Scientist: The target is ribosomal protein S18-alanine N-acetyltransferase from Pedomonas, possibly one domain of it, and the binder is a 70-residue minibinder.

Target sequence: MVRILIPERVEAESLGALIEASFEPQYGERWTAEQIISALAMPGTTAAYAYVEDNELRPAGFSLVRQVADEAELLLIAVAPDQRGKGLGGRLLDYAVETCCSSSIRDMFLEVRAGNTNAICLYKSRGFEVVGKRPGYYRADNGQLHDALTMRLRLFRT

Starting binder: MMVPILYKGKTYYVYLARSGNLYLLEDGKKPLKIDQPALKHQMEKKEYNPESFEIYMKIKALVEEEVDKQ

This is the structural model for those sequences.
């Protein structure tokens, strides 16, 4: 049904349409294809693609994870709007968690807009807890500021 | 926040992790955890604008000092 792959090469064309469709411009959360490719050039950063069975030519979602020392950051999960409601966000998150568990990673972190209730519910369902809040972290196009939550998942008993 | 620093023909990275830990990264070496509370505090305050020239120059100086010890 859904297949998660680490791509051999990330190309701007395969990402561009997915990214452009995935972001709500009013919240200041957008990533560009250039930002994603630039992030992948940084140490410890990897991507995974999600494919649905009926379209294996175009990814339906992707994730970015950065691993440094014994900690990881989930930088991004994006799912194409026409592919939402199929559990792809959860599958990408589970893949990231499983990958980190197979490594020496003890803690995973992420940032999420405080008003993104669906994403927060997903992260909590997988054991992430809120550990911090950054007032006014995201700046929307209209100048409004939105808070970010920092969430953490512990992968080992400490 | 991850800041690349070019020094002596090689790229190093200074990474402020979400844990609050500060690392120096060099290709082919294990991450070096850096104990620099004043710089960490300044980077945390500047998280929204990592291109601040003052903070960049402090990060650059840290890398140069650390590399020159080797």
């Amino acid at each position: 049904m859904v297949r998660i792959l680490i791509p051999e090469r990330v190309e701007a064309e395969s990402l561009g349409a997915l990214i452009e469709a995935s972001f709500e411009p009013q919240y200041g959360e957008r990533w560009t294809a250039e930002q994603i490719i630039s992030a992948l050039a940084m140490p410890g950063t990897t991507a995974a693609y999600a494919y649905v069975e009926d379209n294996e030519l175009r990814p339906a979602g992707f994730s970015l994870v950065r691993q440094v020392a014994d900690e990881a950051e989930l930088l991004l999960i994006a799912v194409a709007p026409d592919q939402r409601g199929k559990g792809l966000g959860g599958r990408l998150l589970d893949y990231a968690v499983e990958t980190c568990c197979s490594s020496s990673i003890r803690d995973m972190f992420l940032e999420v807009r405080a008003g993104n209730t669906n994403a927060i519910c997903l992260y909590k369902s997988r054991g992430f807890e809120v550990v911090g809040k950054r007032p006014g972290y995201y700046r929307a196009d209209n100048g409004q500021l939105h808070d970010a939550l920092t969430m953490r998942l512990r992968l080992f008993r400490t | 926040m991850m800041v690349p620093i070019l020094y002596k023909g090689k790229t190093y990275y200074v990474y402020l992790a979400r844990s609050g830990n500060l690392y120096l990264l060099e290709d082919g070496k294990k991450p070096l955890k850096i104990d620099q509370p004043a710089l960490k505090h300044q980077m945390e305050k500047k998280e929204y604008n990592p291109e601040s020239f003052e903070i960049y120059m402090k990060i650059k100086a840290l890398v140069e000092e650390e590399v020159d010890k080797q």

Where do they meet?

Colleague: The structures and binding outcomes here are computational estimates, and none has been measured. The target's site includes strand residues R66, V68, E71, E73, F109, E111, R134 and Y137, with M42, P43 and A69 in loops. The binder's M2, P4, Y13, Y15, Y23, L25 and P31 cover the area around target M42, P43 and V68, while its R18, S19 and N21 face the glutamates.

Scientist: Taking the best design so far as the parent sequence in each round, what does Y15E+E47D do to the binder?

Colleague: It underperforms badly in silico. Binder Y15 lies against target R66 and V68 and hydrogen-bonds to E73, while binder E47 has no stable contact. The variant cannot be placed reliably, but trading a ring for a negative charge near target E73 is a plausible cost.

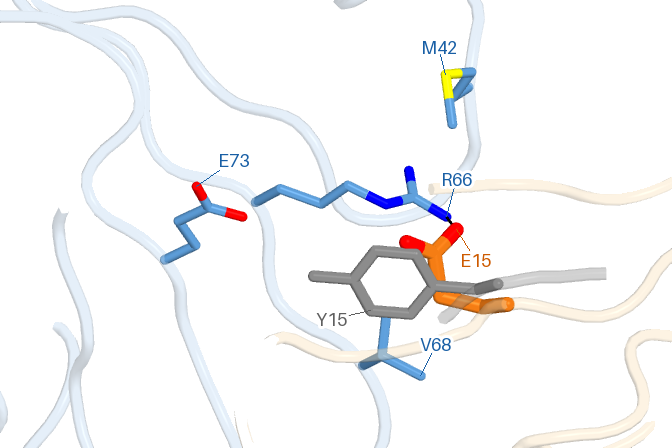
Y15E is shown with the old side chain in gray, the new one in orange, and target M42, R66, V68 and E73 in blue. Only one of the repeated predictions is pictured each time, with dashes for its possible hydrogen bonds; the text goes by what most predictions agree on, which may be fewer bonds.

Scientist: And M2K+Y15E+E47L?

Colleague: It is predicted to bind far worse. Besides losing the tyrosine, it puts a charge in place of binder M2, which rests against target M42, P43 and R66. That may suit a largely nonpolar spot poorly, though there is no dependable bound model to check.

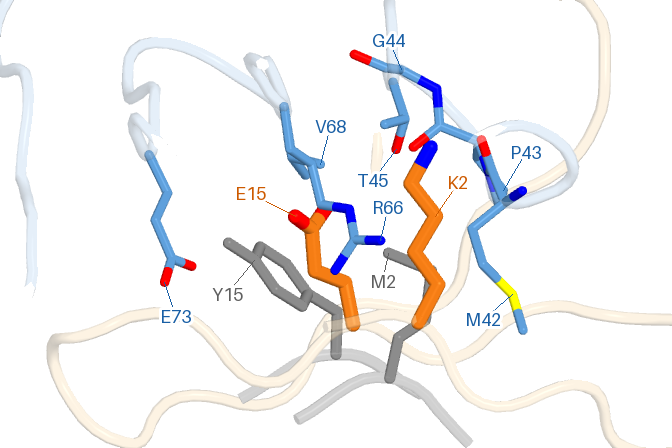
M2K+Y15E is overlaid on the earlier design's pose, near target M42, P43, R66, V68 and E73.

Scientist: How does P4M+Y15H+R18H fare?

Colleague: The calculation disfavors it. Binder M4 loses the proline's contact with target M42, and H15 keeps target V68 but loses R66 and the E73 hydrogen bond. In the binder's loop, R18 forms salt bridges with target E73 and E111 and a hydrogen bond to Y137. Histidine stays in that pocket, with a backbone hydrogen bond to E73, but lacks those links, probably because it is shorter and mostly neutral. Any of these losses could contribute.

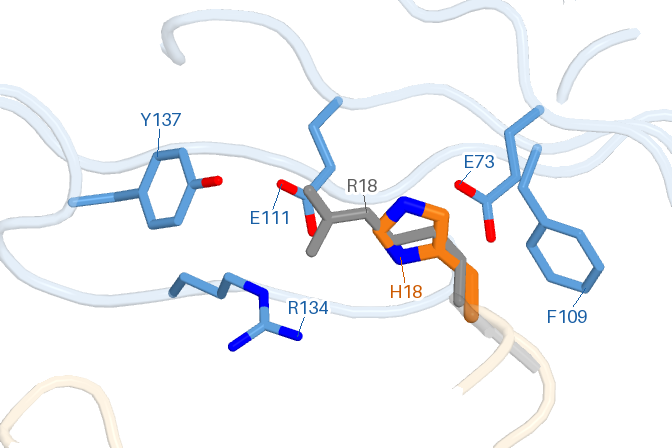
R18H is shown with target E73, F109, E111, R134 and Y137.

Scientist: What about A17G+S19H?

Colleague: It is strongly disfavored. Binder A17 only grazes target E71, while S19 hydrogen-bonds to that glutamate and touches target F109. Histidine may crowd the loop and glycine may loosen the preceding strand, but the variant's placement is too uncertain to tell.

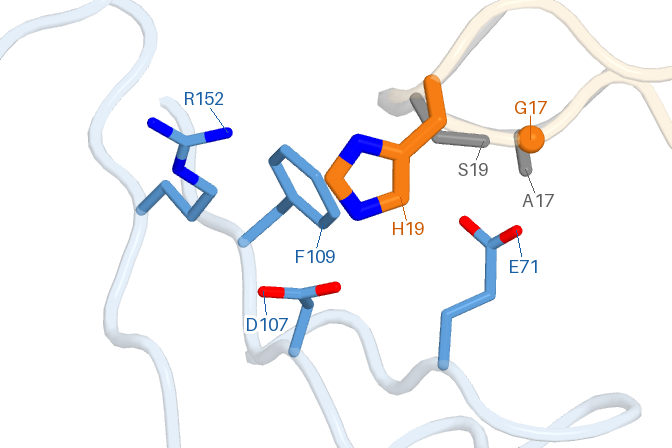
A17G+S19H is overlaid on the earlier design's pose, beside target E71, D107, F109 and R152.

Scientist: What comes of R18K+E47M?

Colleague: It is predicted to bind about equally well, so the parent sequence stays. Binder K18 keeps the salt bridge to target E73 but not to E111, and M47, in the binder's first helix, gains contact with target G136 and Y137. The loss and gain may cancel, or both may be minor.

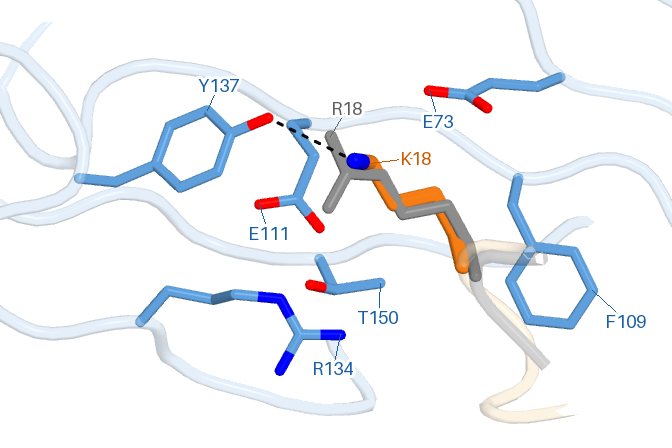
R18K is shown among target E73, F109, E111, R134 and Y137.

Scientist: And V14L+I34V+F53I?

Colleague: It outperforms the start by a wide margin in silico and becomes the parent sequence. None of these binder positions steadily touches the target before or after, so direct contacts do not explain the gain. The substitutions may adjust the binder's own hydrophobic packing, and none can be credited alone. In the new model, binder E47 forms a salt bridge with target R134 and a hydrogen bond to Y137, and binder Y48 also leans on Y137.

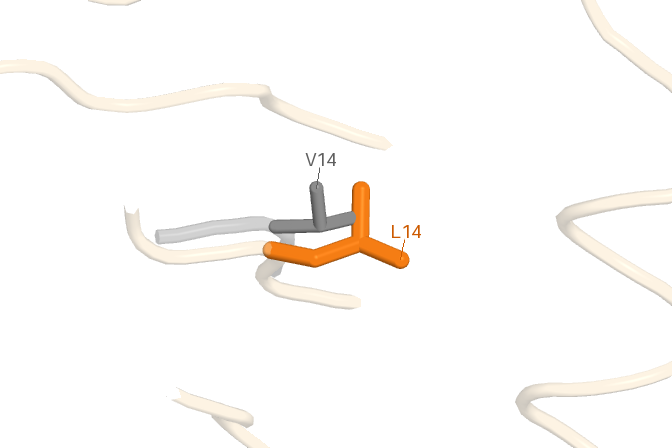
V14L is shown with no target residue close enough to draw.

Scientist: On that background, what does Y13R+A17V+E47S do?

Colleague: It is predicted to bind worse. Binder Y13 covers target M42 and P43, whereas arginine reaches only P43. Binder S47 hydrogen-bonds to target R134 but gives up the salt bridge and Y137. Binder V17 gains contact with target E71 and E73, yet its neighbor R18 loses its E73 salt bridge and Y137 hydrogen bond, so the added bulk may disturb the loop.

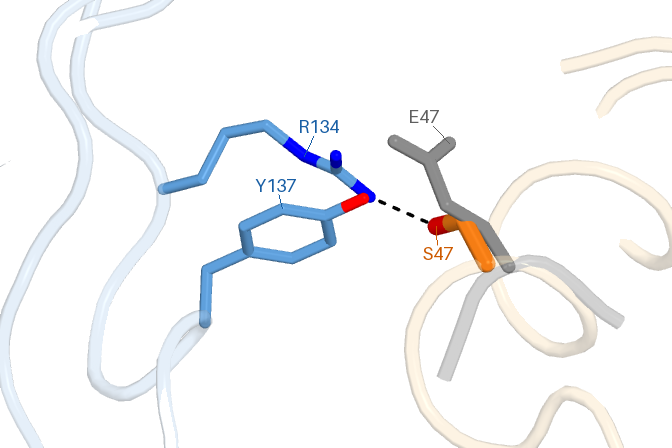
E47S is shown beside target R134 and Y137.

Scientist: How about Y15R+S19I+E47L?

Colleague: The calculation heavily disfavors it and yields no trustworthy complex. The binder loses its ring against target V68, its hydroxyl for E71 and its negative charge for R134. Disturbing all those areas together is probably too much.

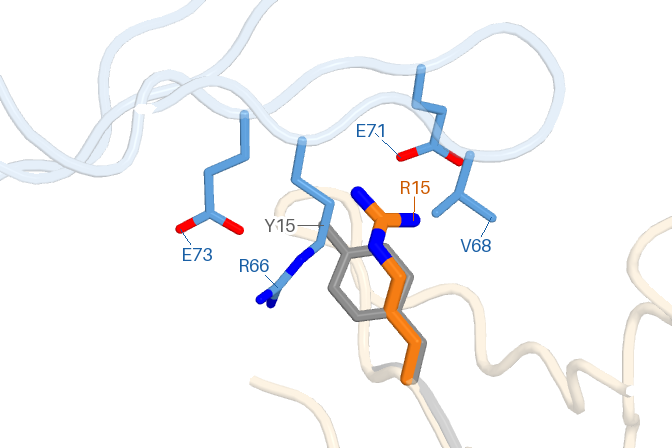
Y15R is overlaid on the earlier design's pose, with target R66, V68, E71 and E73.

Scientist: What happens with Y13N+E47Q?

Colleague: It underperforms in silico. Binder N13 retains target P43 but loses M42. Binder Q47, similar to glutamate in size but neutral, hydrogen-bonds to target R134 without a salt bridge, and both it and binder R18 lose their hold on target Y137. Lost nonpolar coverage and lost charge pairing could both matter.

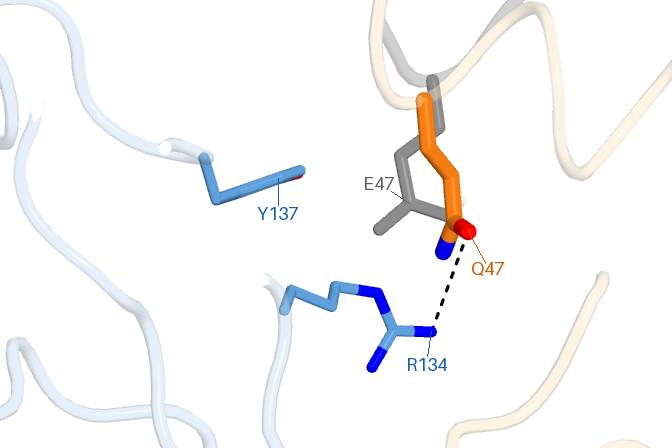
E47Q is shown with target R134 and Y137.

Scientist: And Y23F+E47N+Y48F?

Colleague: Predicted binding is worse. Binder F23 still lies across target V68, A69 and E71, but has no hydroxyl to bond with E71. Binder N47 and F48 make no lasting contact, and R18 loses its hydrogen bond to target Y137. Keeping the rings does not preserve the whole network, though the costs cannot be separated.

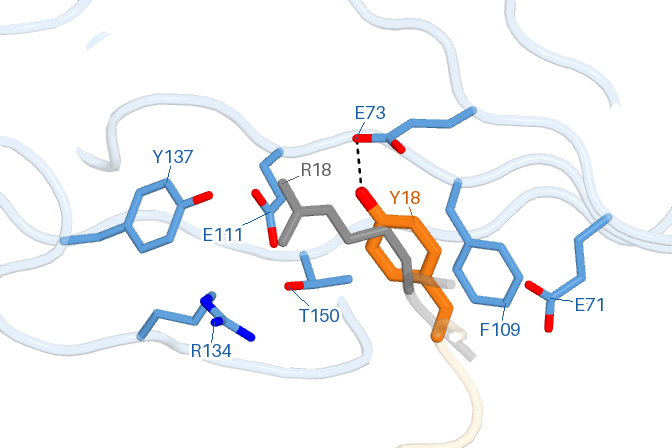
R18Y is shown among target E71, E73, F109, E111 and R134.

Scientist: That takes Y23F+E47N+Y48F out of turn, since R18Y+Y23N comes just before it, on the same parent sequence. How does that pair fare?

Colleague: It is predicted to bind far worse, with no reliable bound arrangement. Tyrosine cannot replace binder R18's salt bridges to target E73 and E111, and asparagine is probably too small to cover target V68 and A69 as either Y23 or F23 does. Neither variant is carried forward.

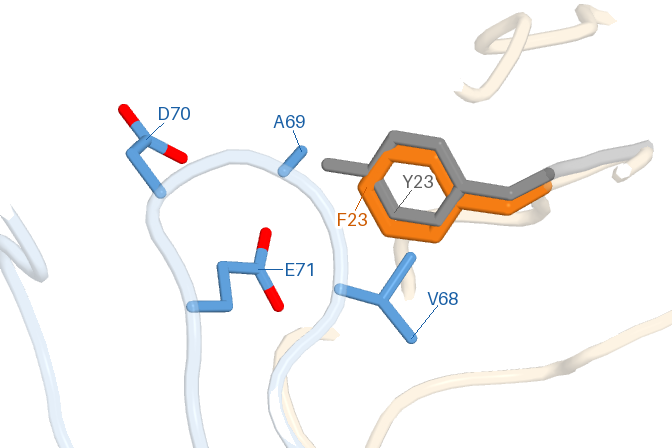
Y23F is shown against target V68, A69, D70 and E71.

Scientist: What does Y15E+Y48P give?

Colleague: It underperforms severely in silico. Binder E15 forms a salt bridge with target R66 and still touches V68, but loses the E73 hydrogen bond. Binder P48 leaves target Y137 and may strain its own helix, while binder M2 and Y13 slip off target P43. A new salt bridge apparently cannot offset these losses.

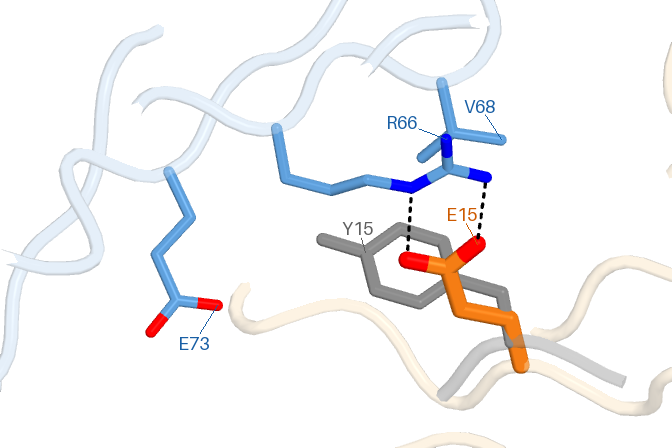
Y15E is shown with target R66, V68 and E73.

Scientist: And M2Y+Y15E+Y48E?

Colleague: The calculation strongly disfavors it. Binder E15 again pairs with target R66, but Y2 reaches only target M42, E48 loses target Y137, and binder Y13 and L25 lose target P43. Every variant carrying Y15E does much worse, which suggests a poor fit beside target E73, although that substitution never appears alone.

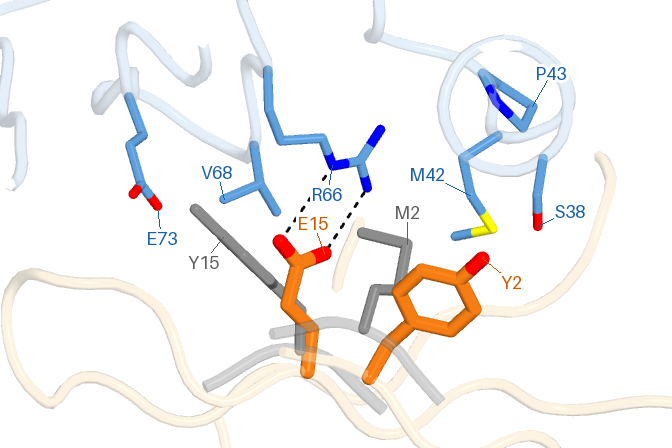
M2Y+Y15E is shown near target M42, P43, R66, V68 and E73.

Scientist: How does Y13L+R18V+N21F compare?

Colleague: It is predicted to bind much worse. Binder L13 preserves contact with target M42 and P43. Binder V18 sits against target E73, F109, E111 and T150 without salt bridges, and F21 merely brushes target E71, to which asparagine donates a hydrogen bond. Binder L25 also loses target P43 and V68. Covering carboxylates without offering polar partners is a likely penalty.

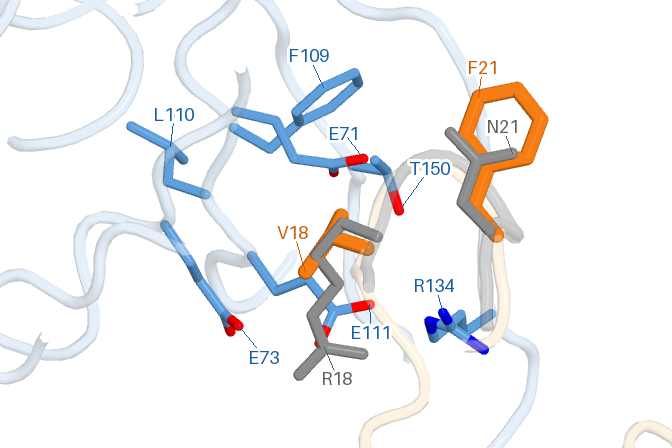
R18V+N21F is shown with target E71, E73, F109, E111 and T150.

Scientist: What about Y13W+A17R+E47V?

Colleague: It falls far behind in silico, and its position on the target is unresolved. Valine removes the binder's charge partner for target R134. Arginine might seem suited to target E71, but it may not fit where alanine sits, and tryptophan adds bulk too.

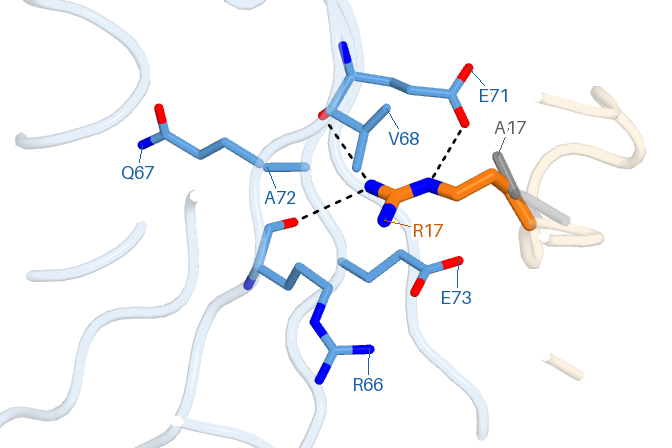
A17R is shown near target R66, V68, E71 and E73.

Scientist: And K45L+K46F?

Colleague: This pair is favored by the calculation and joins the parent sequence. Neither position in the binder's first helix has a persistent target contact before or after. Binder R18 and E47 even lose their hydrogen bonds to target Y137, and P31 loses target A69, so the contacts do not explain the gain. Replacing the lysines may change how the helix settles.

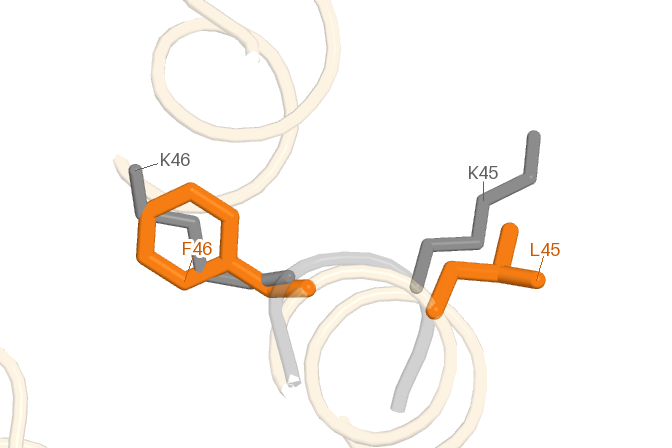
K45L+K46F is shown with no target residue near enough to draw.

Scientist: What does P4A+L25W do from there?

Colleague: It is level in silico and is not kept. Binder A4 only skims target M42, while W25 covers target P43 and V68 as leucine does. The larger ring seems tolerated but finds no new partner.

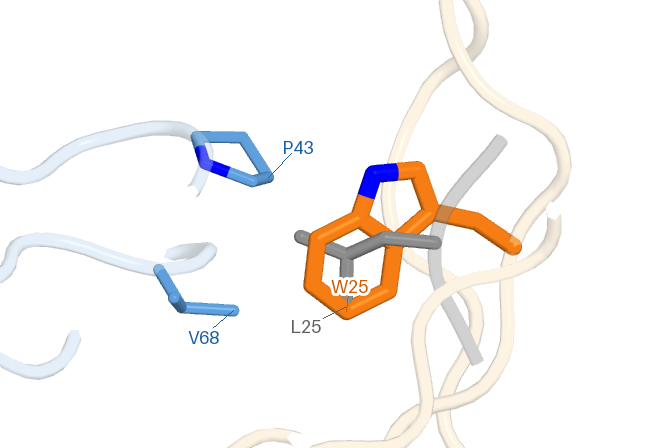
L25W is shown against target P43 and V68.

Scientist: How about R18K+Q36N+I59V?

Colleague: Predicted binding is essentially unchanged, and the parent sequence stays. Binder K18 forms salt bridges with target E73 and E111, where this parent's arginine bridges only to E111, and both touch F109. Binder positions 36 and 59 remain out of steady contact. With the earlier lysine round, this suggests that either long, positive side chain serves.

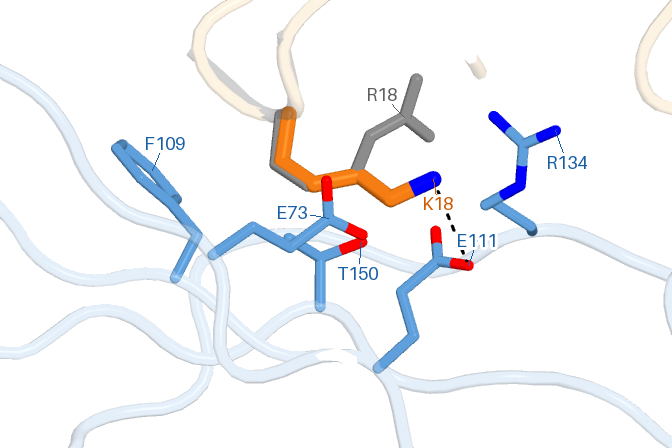
R18K is shown with target E73, F109, E111, R134 and T150.

Scientist: And L25W+V34I?

Colleague: The calculation has no clear preference, so neither substitution is kept. Binder W25 again meets target P43 and V68, and the restored I34 has no regular target contact. Binder Y48 gains contact with target R134, without evident benefit.

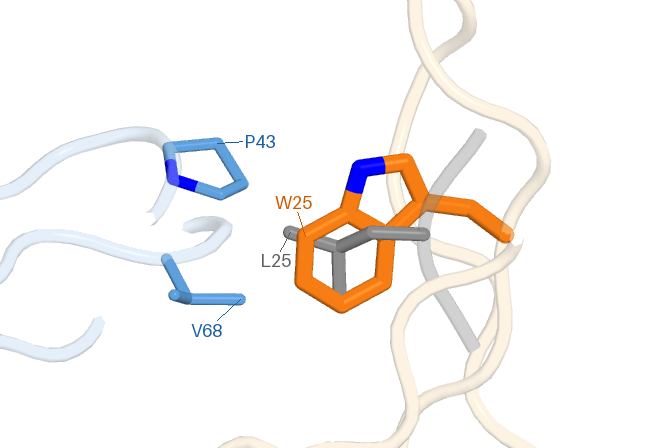
L25W is shown beside target P43 and V68.

Scientist: Which design is best overall?

Colleague: The one carrying V14L+I34V+K45L+K46F+F53I, which is predicted to bind far better than the start.

Final binder: MMVPILYKGKTYYLYLARSGNLYLLEDGKKPLKVDQPALKHQMELFEYNPESIEIYMKIKALVEEEVDKQ

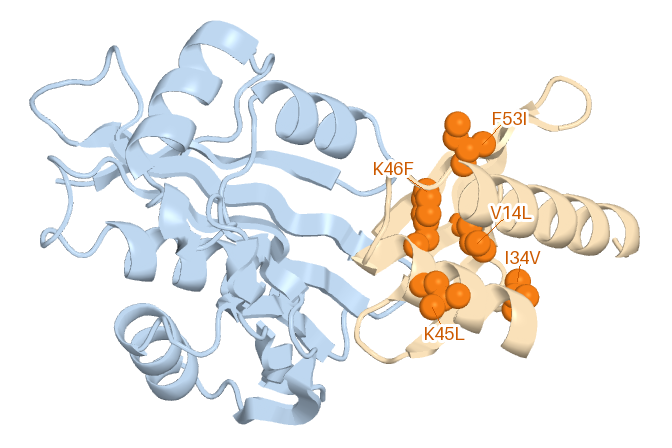
The whole final complex is shown with the target in pale blue, the binder in pale orange, and side chains that differ from the start as orange spheres.

Scientist: What does this target want from a binder?

Colleague: The predictions favor nonpolar coverage of target M42, P43 and V68, supplied by binder M2, P4, Y13, L25 and P31, with room for tryptophan at 25. At binder 15 and 23 they favor tyrosines, whose rings cover target V68 while they hydrogen-bond to E73 and E71. They also favor small polar side chains at binder 19 and 21 for target E71, arginine or lysine at binder 18 for target E73 and E111, and binder E47 and Y48 facing target R134, the P135 backbone and Y137.

Variants with a charge at binder 15, no positive charge at 18, or bulky replacements at 17, 19 or 21 are disfavored, though these lessons are inferred from grouped substitutions. The predicted gains come from keeping the contact residues intact while making hydrophobic substitutions at positions that do not steadily touch the target.